A site that mixes oily and polar groups poses a chemical problem: a binder must cover the hydrophobic side chains without stranding their charged and hydrogen-bonding neighbours away from water. Here that site spans strands, loops and a helix of a YgiT-type zinc finger domain-containing protein from Cyanophyceae.

Target sequence: MMSDTEETLVNGFVTYPLQVDGKFYLIENVPARIDEETGEHFFAAAVVKHLQQIVLNSKEPDRTIETAIYNYENHK

Starting minibinder, 82 residues: MTFEELYEYFKEKVSKRLKKERVEAFLRKYKGYYEIDFYLFSPGNLYITFLAPDMEDALELIEVSIDFLEKALEKYEERLKR

A model of the two together, with the target as the first chain:
């Protein structure tokens, strides 16, 4: 437990992006403790286990988004 | 427990469970937190990053992250069998 920043951690919800097996996930409303000073967020182990269930047992997404793809070679 | 001891624990767990795959795993200590990263280059990218605010959380997250990775890789292998 970090002693000098512990009181700055607040409960909140974040969007967590991750990529597994070439598939990109954007998981919304993930409970996290957030450091208001730095913006870092911390997940409890139970939350990570839930993320695991979502990713490994995923069925249909709630929705999808379109995103831009940039090729490094085409942009200087 | 020191960071060096935590790092050795991490390396042992990764090497014991994951050394047959091309997974790179990193454990880093920053001023206010610990970072755990896993990634697999190709094919089938894998990238998992979690942060822990202290060593107790880091120990717990190491276990959960490795379990997550093991199961993800197992699922990938099943897809190759088709």
């Amino acid at each position: 437990m970090m002693s000098d920043t512990e009181e700055t951690l607040v409960n909140g919800f974040v969007t967590y992006p991750l990529q597994v097996d070439g598939k990109f996930y954007l998981i919304e409303n993930v409970p996290a403790r957030i450091d208001e000073e730095t913006g870092e967020h911390f997940f409890a182990a139970a939350v990570v286990k839930h993320l695991q269930q979502i990713v490994l047992n995923s069925k249909e997404p709630d929705r999808t988004i379109e995103t831009a793809i940039y090729n490094y070679e085409n942009h200087k | 427990m020191t960071f060096e001891e935590l790092y050795e624990y991490f390396k042992e767990k990764v090497s014991k469970r994951l050394k047959k795959e091309r997974v790179e795993a990193f454990l880093r200590k920053y001023k206010g937190y610990y970072e755990i990263d896993f990634y697999l280059f190709s094919p089938g990218n894998l990238y998992i990053t979690f942060l822990a605010p202290d060593m107790e959380d880091a120990l717990e997250l190491i276990e959960v992250s490795i379990d997550f990775l093991e199961k993800a890789l197992e699922k990938y292998e099943e897809r190759l069998k088709r």

All structures and effects on binding described here are computed predictions, not laboratory measurements. Each step makes substitutions in the parent, the best design so far. Target residues are labelled as such, and all others belong to the binder.

## Step 1: Tyr47Asn/Ala52Ser

In binder strand 3, Tyr47 forms a backbone-to-backbone hydrogen bond with target Gln19, and Ala52 grazes target Phe42. The predicted verdict on Tyr47Asn/Ala52Ser is detrimental, so the parent stays. No reliable complex emerges. Asparagine suits strands less well than tyrosine and may loosen the backbone pairing, though either substitution could be responsible.

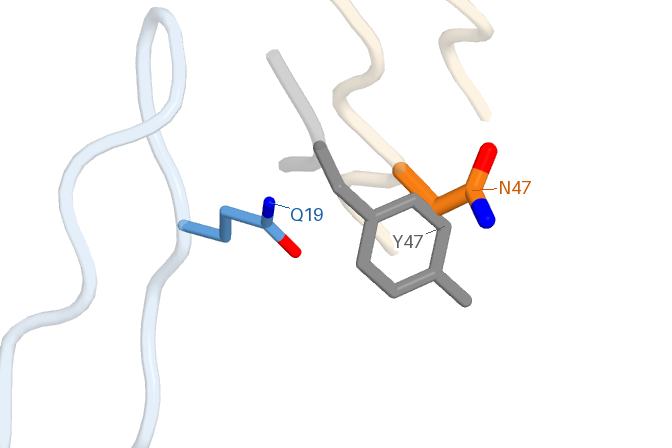
Tyr47Asn beside target Gln19, with the old side chain gray, the new one orange and the target blue. Throughout, dashed lines are the polar contacts of just the one model drawn; the text counts only contacts that most of the models share.

## Step 2: Asn45Ser/Leu46Ala

Loop residue Asn45 rests against target Gln19, and Leu46, in strand 3, against target Val20. After Asn45Ser/Leu46Ala, predicted binding deteriorates, and the pair is dropped. The variant cannot be placed with confidence, so contacts do not reveal which shortened side chain matters.

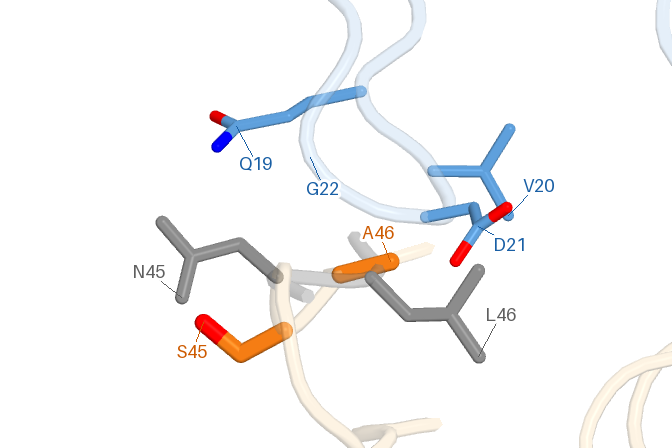
Asn45Ser/Leu46Ala with target Gln19, Val20, Asp21 and Gly22.

## Step 3: Ile36Ala

Ile36, in strand 2, has no lasting contact with the target. Comparing Ile36Ala with the parent gives the parent the advantage in predicted binding. The variant's placement is uncertain; perhaps isoleucine supports the binder's own fold in a way alanine cannot.

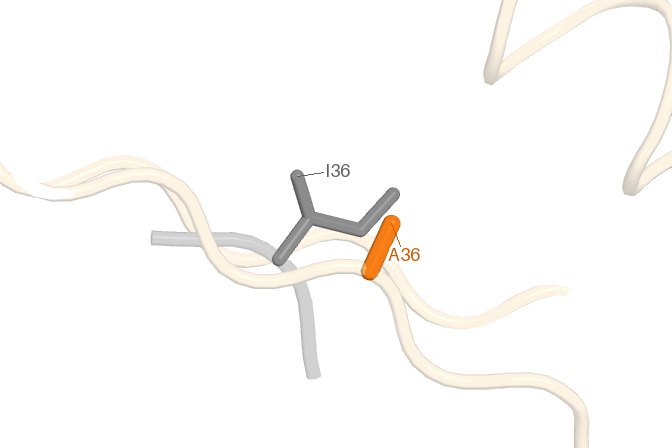
Ile36Ala, with no target residue near enough to be drawn.

## Step 4: Leu61Arg/Lys71Arg

Along helix 2, Leu61 lies against target Ala45 and Val48, and Lys71 against target Leu56. The binder bearing Leu61Arg/Lys71Arg is predicted to engage less tightly than the parent and is set aside. It has no dependable binding geometry. A charge on the nonpolar patch at position 61 is a plausible cause, but is not tested alone.

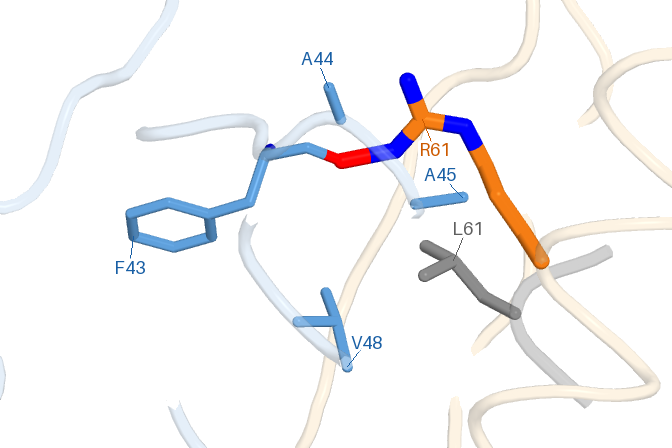
Leu61Arg with target Phe43, Ala44, Ala45 and Val48.

## Step 5: Asn45Ser/Leu51Val

Asn45 touches target Gln19, while Leu51 reaches from strand 3 to target Glu40 and Phe42. With Asn45Ser/Leu51Val, the modelled association seems to deteriorate, and the parent remains. The complex is poorly defined. Valine may fall short of the target's ring, although Asn45Ser, shared with step 2, is also suspect.

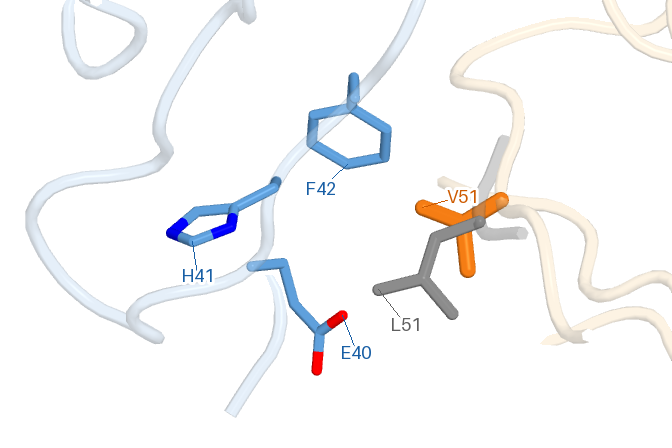
Leu51Val with target Glu40, His41 and Phe42.

## Step 6: Ser65Asn/Lys71Glu

In helix 2, Ser65 has no steady partner on the target, and Lys71 leans on target Leu56. The computed verdict on Ser65Asn/Lys71Glu is beneficial, making this the new parent.

Asn65 hydrogen-bonds to target Gln52, as does the backbone of Val64, and Glu71 still touches target Leu56. Val64 loses contact with target Lys49, and Lys75 loses its hydrogen bond to the target Leu56 backbone. Asparagine's longer reach to a polar partner may explain the gain, but the two substitutions cannot be separated.

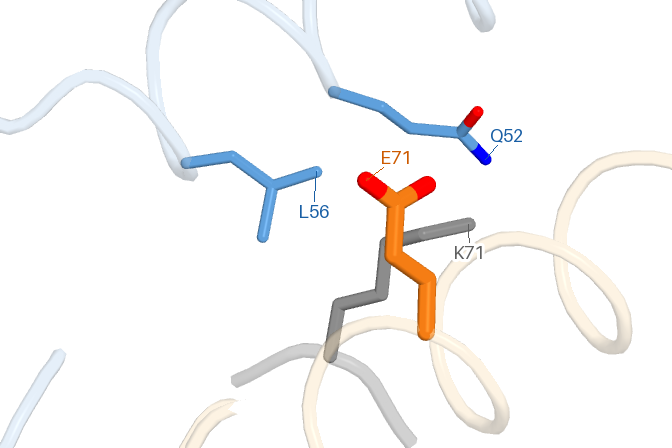
Lys71Glu with target Gln52 and Leu56.

## Step 7: Phe68Ala

Phe68 projects from helix 2 onto target Gln52, Val55 and Leu56. After Phe68Ala, predicted binding deteriorates sharply, so phenylalanine stays. No credible arrangement is found, probably because a methyl group cannot cover the helical surface that the ring buries.

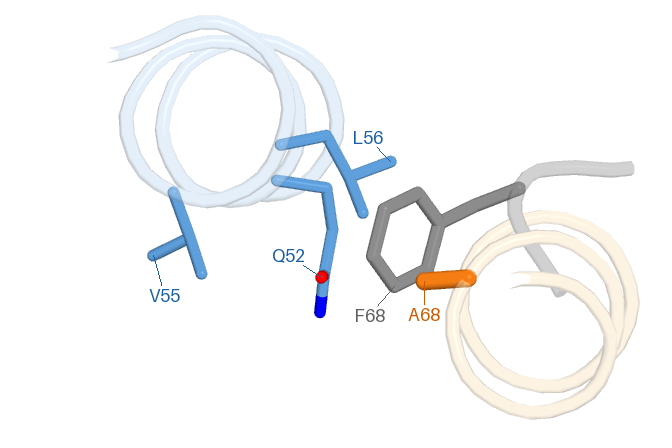
Phe68Ala with target Gln52, Val55 and Leu56.

## Step 8: Leu46Ala

In this parent, Leu46 only brushes target Leu18, Gln19 and Val20. Between Leu46Ala and the parent, the predicted advantage goes to the variant, which is carried forward.

Ala46 and Phe68 both settle against target Val20. Val64 regains target Lys49 while losing its bond to target Gln52, and Lys75 again bonds to the target Leu56 backbone. A smaller side chain may let the surfaces seat better. The loss in step 2 could therefore reflect Asn45Ser or the different parent.

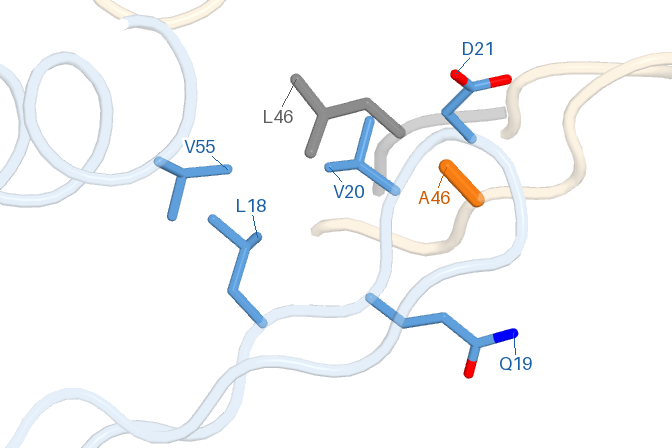
Leu46Ala with target Leu18, Gln19, Val20, Asp21 and Val55.

## Step 9: Tyr33Leu/Leu61Glu

Tyr33, in strand 2, contacts target Thr5 and Phe42, while Leu61 covers target Ala45 and Val48. The binder bearing Tyr33Leu/Leu61Glu is expected to engage far less tightly than the parent and is discarded.

It sits differently, with Leu33 against target Glu6 and Glu61 lacking a stable contact. Together with step 4, this suggests that position 61 tolerates neither charge, though both steps include a second substitution.

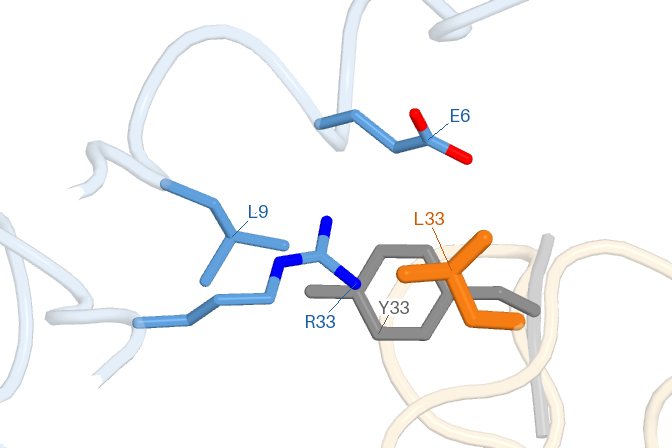
Tyr33Leu with target Glu6, Leu9 and Arg33, the parent overlaid on the new pose.

## Step 10: Val64Ala/Lys75Ile

In helix 2, Val64 nestles among target Ala45, Val48 and Lys49, and Lys75 hydrogen-bonds to the target Leu56 backbone. With Val64Ala/Lys75Ile, the computed association seems to deteriorate greatly, and the parent stands. No trustworthy complex results. Alanine offers less nonpolar surface and isoleucine's side chain cannot donate a hydrogen bond, so either could contribute.

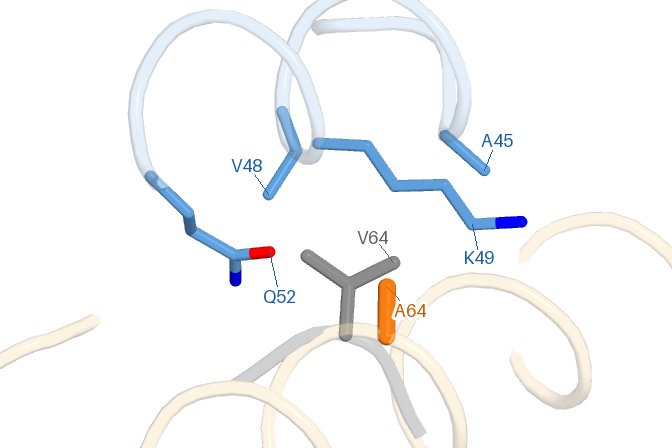
Val64Ala with target Ala45, Val48, Lys49 and Gln52.

## Step 11: Phe68Ile

Phe68 now touches target Val20, Gln52 and Leu56. Phe68Ile is predicted to be strongly detrimental and is not kept. Its position on the target is unresolved. Taken with Phe68Ala, this suggests that hydrophobicity alone is insufficient and that the ring's reach and flat shape matter.

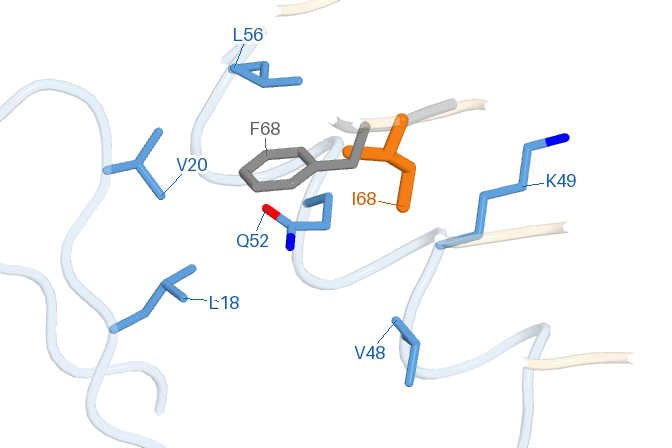
Phe68Ile with target Leu18, Val20, Gln52 and Leu56 among its neighbours.

## Step 12: Gly44His/Val64Asp

Loop residue Gly44 skims target Asp21 and Gly22, while Val64 meets target Ala45, Val48 and Lys49. Modelled binding falls steeply after Gly44His/Val64Asp, leaving the parent unchanged. There are no reliable contacts to inspect. Burying aspartate may be costly even near a lysine, and histidine may crowd or strain the loop.

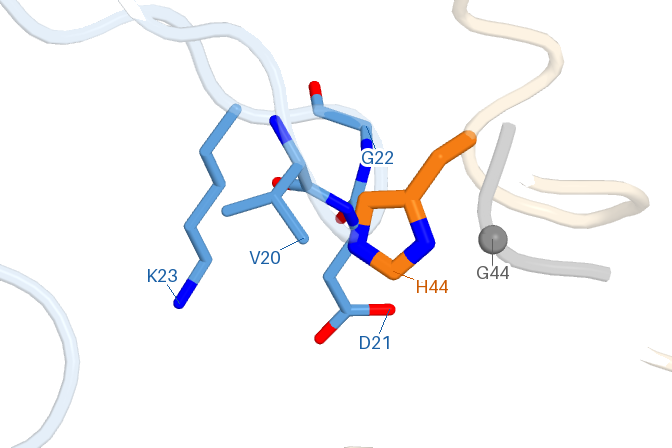
Gly44His, overlaid on the parent's pose, with target Val20, Asp21, Gly22 and Lys23.

## Step 13: Glu71Asn/Arg79Ala

Glu71 rests on target Leu56, and Arg79, further along helix 2, forms a salt bridge with target Asp21. Against Glu71Asn/Arg79Ala, the parent holds a large advantage in predicted binding and is retained. Neither new residue keeps a steady target contact. Losing the charge pair, the packing or both probably frees this end of the helix.

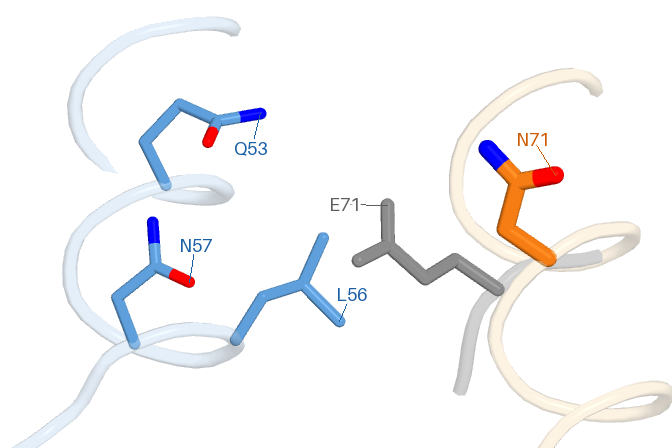
Glu71Asn with target Gln53, Leu56 and Asn57.

## Step 14: Val64Phe

Val64 faces the target helix at Ala45, Val48 and Lys49. The binder bearing Val64Phe is predicted to engage much less tightly than the parent, so valine stays. The variant finds no convincing fit, and the ring is probably too large for the space between the helices.

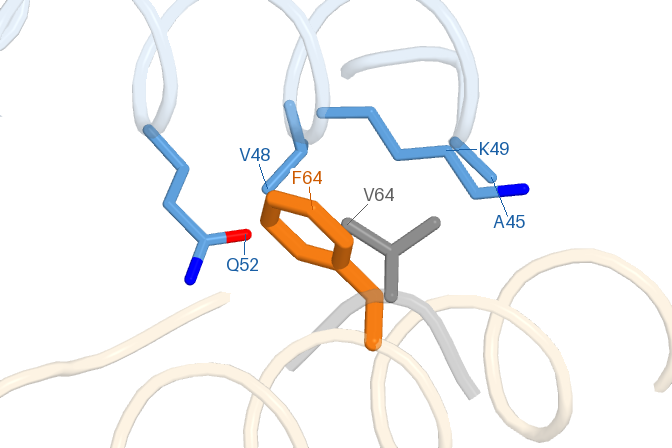
Val64Phe with target Ala45, Val48, Lys49 and Gln52.

## Step 15: Ala46Tyr/Phe50Ile

On strand 3, Ala46 touches target Val20, and Phe50 sits among target Tyr16, Phe43 and Val48. With Ala46Tyr/Phe50Ile, the modelled association seems to weaken severely, and neither substitution is kept. The bound arrangement is uncertain. Tyrosine may crowd a spot that suits alanine, while isoleucine gives up aromatic packing.

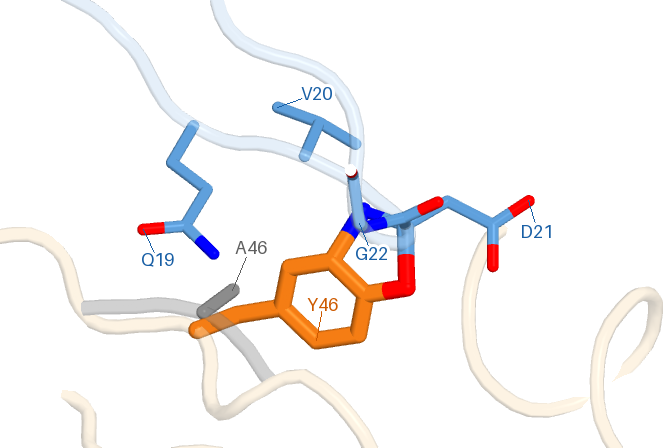
Ala46Tyr with target Gln19, Val20, Asp21 and Gly22.

## Step 16: Lys75Arg

Lys75 donates a hydrogen bond from helix 2 to the target Leu56 backbone. The predicted verdict on Lys75Arg is beneficial, and it becomes the parent.

Arg75 keeps that bond, lies against target Leu56 and adds a hydrogen bond to target Asn57. Elsewhere, Leu40 meets target Val20, Pro43 meets target Gly22, and Ala46 shifts from target Val20 to target Gln19. Arginine's broad guanidinium group, with its several donors, probably suits the end of the target helix.

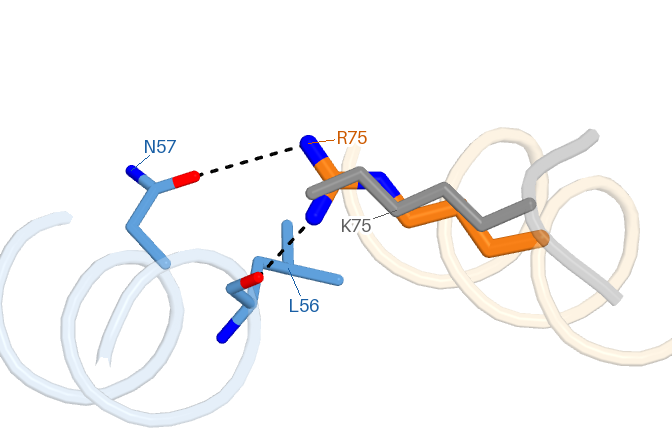
Lys75Arg with target Leu56 and Asn57.

## Step 17: Pro53Lys/Ala72Val

Loop residue Pro53 contacts target Phe42, while Ala72, in helix 2, scarcely reaches target Val20, Asp21 and Leu56. Predicted binding improves after Pro53Lys/Ala72Val, and both are carried forward.

Lys53 lies along target Leu9 and Phe42, and Val72 presses on target Val20. Val64 gains contact with target Ala45, while the contacts just acquired by Leu40, Pro43 and Ala46 fade. Lysine's hydrocarbon stem and valine's extra methyl groups may each bury more nonpolar surface.

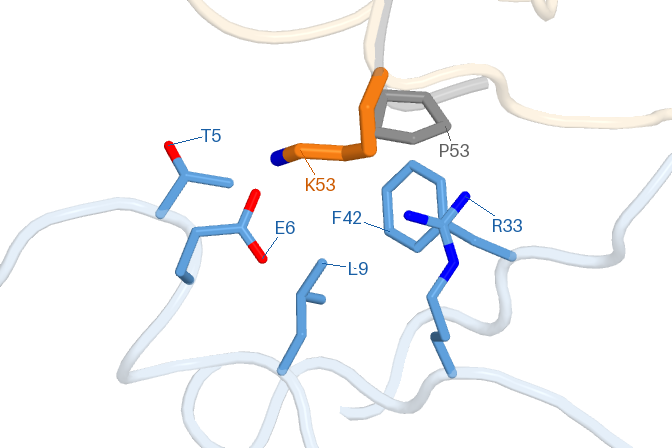
Pro53Lys with target Thr5, Glu6, Leu9, Arg33 and Phe42.

## Step 18: Lys31Pro/Glu60Ala

Loop residue Lys31 makes no persistent target contact, and Glu60, in helix 2, just grazes target Ala45. Lys31Pro/Glu60Ala and the parent roughly tie in predicted binding, so the parent is kept. Pro31 still lacks a partner and Ala60 still grazes target Ala45, suggesting that both positions are peripheral.

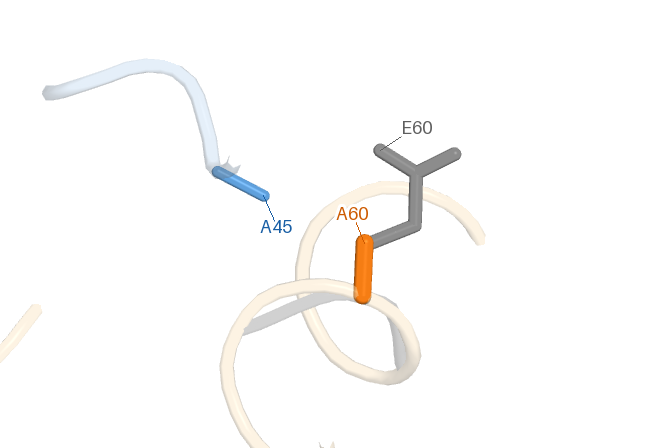
Glu60Ala with target Ala45.

## The resulting design

The best design comes from step 17 and carries Leu46Ala/Pro53Lys/Ser65Asn/Lys71Glu/Ala72Val/Lys75Arg. Its predicted binding is far better than that of the starting design, and its interface is modelled with confidence.

Final sequence: MTFEELYEYFKEKVSKRLKKERVEAFLRKYKGYYEIDFYLFSPGNAYITFLAKDMEDALELIEVNIDFLEEVLERYEERLKR

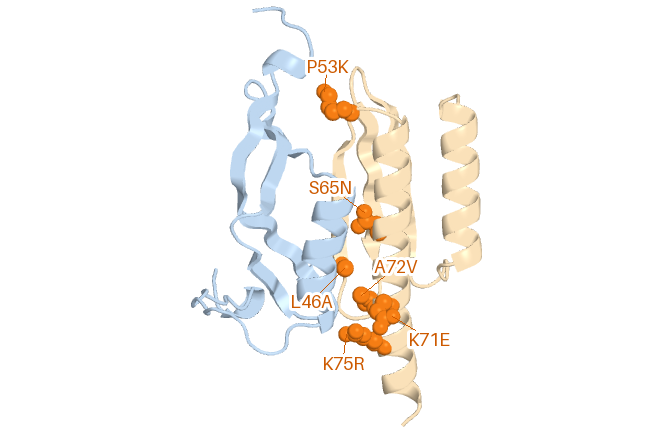
The final complex, with the target pale blue, the binder pale orange and side chains that differ from the start as orange spheres.

## What this target wants

The predictions favor a closely fitted hydrophobic centre. Phe68 spans target Leu18, Val20, Gln52, Val55 and Leu56, while Val64 fits against target Ala45, Val48 and Lys49. Single substitutions support keeping a ring at 68 and avoiding one at 64. Phe50, among the target's aromatics, and Leu61, on its helix, also appear important, although that evidence comes from paired substitutions. Beside target Val20, small nonpolar residues are favored, as with Ala46 and Val72, while Tyr33, Leu51 and Lys53 cover target Phe42.

Around this centre, the predictions favor matched polar partners: Asn65 for target Gln52, Arg75 for the target Leu56 backbone, and salt bridges from Asp57 to target Arg33 and from Arg79 to target Asp21.

They argue against shrinking Phe68 or Ile36, even though the latter makes no steady target contact. More tentatively, they disfavor charge at 61 or 64, bulk at 46, serine at 45, and removing the contacts of Glu71 and Arg79 together.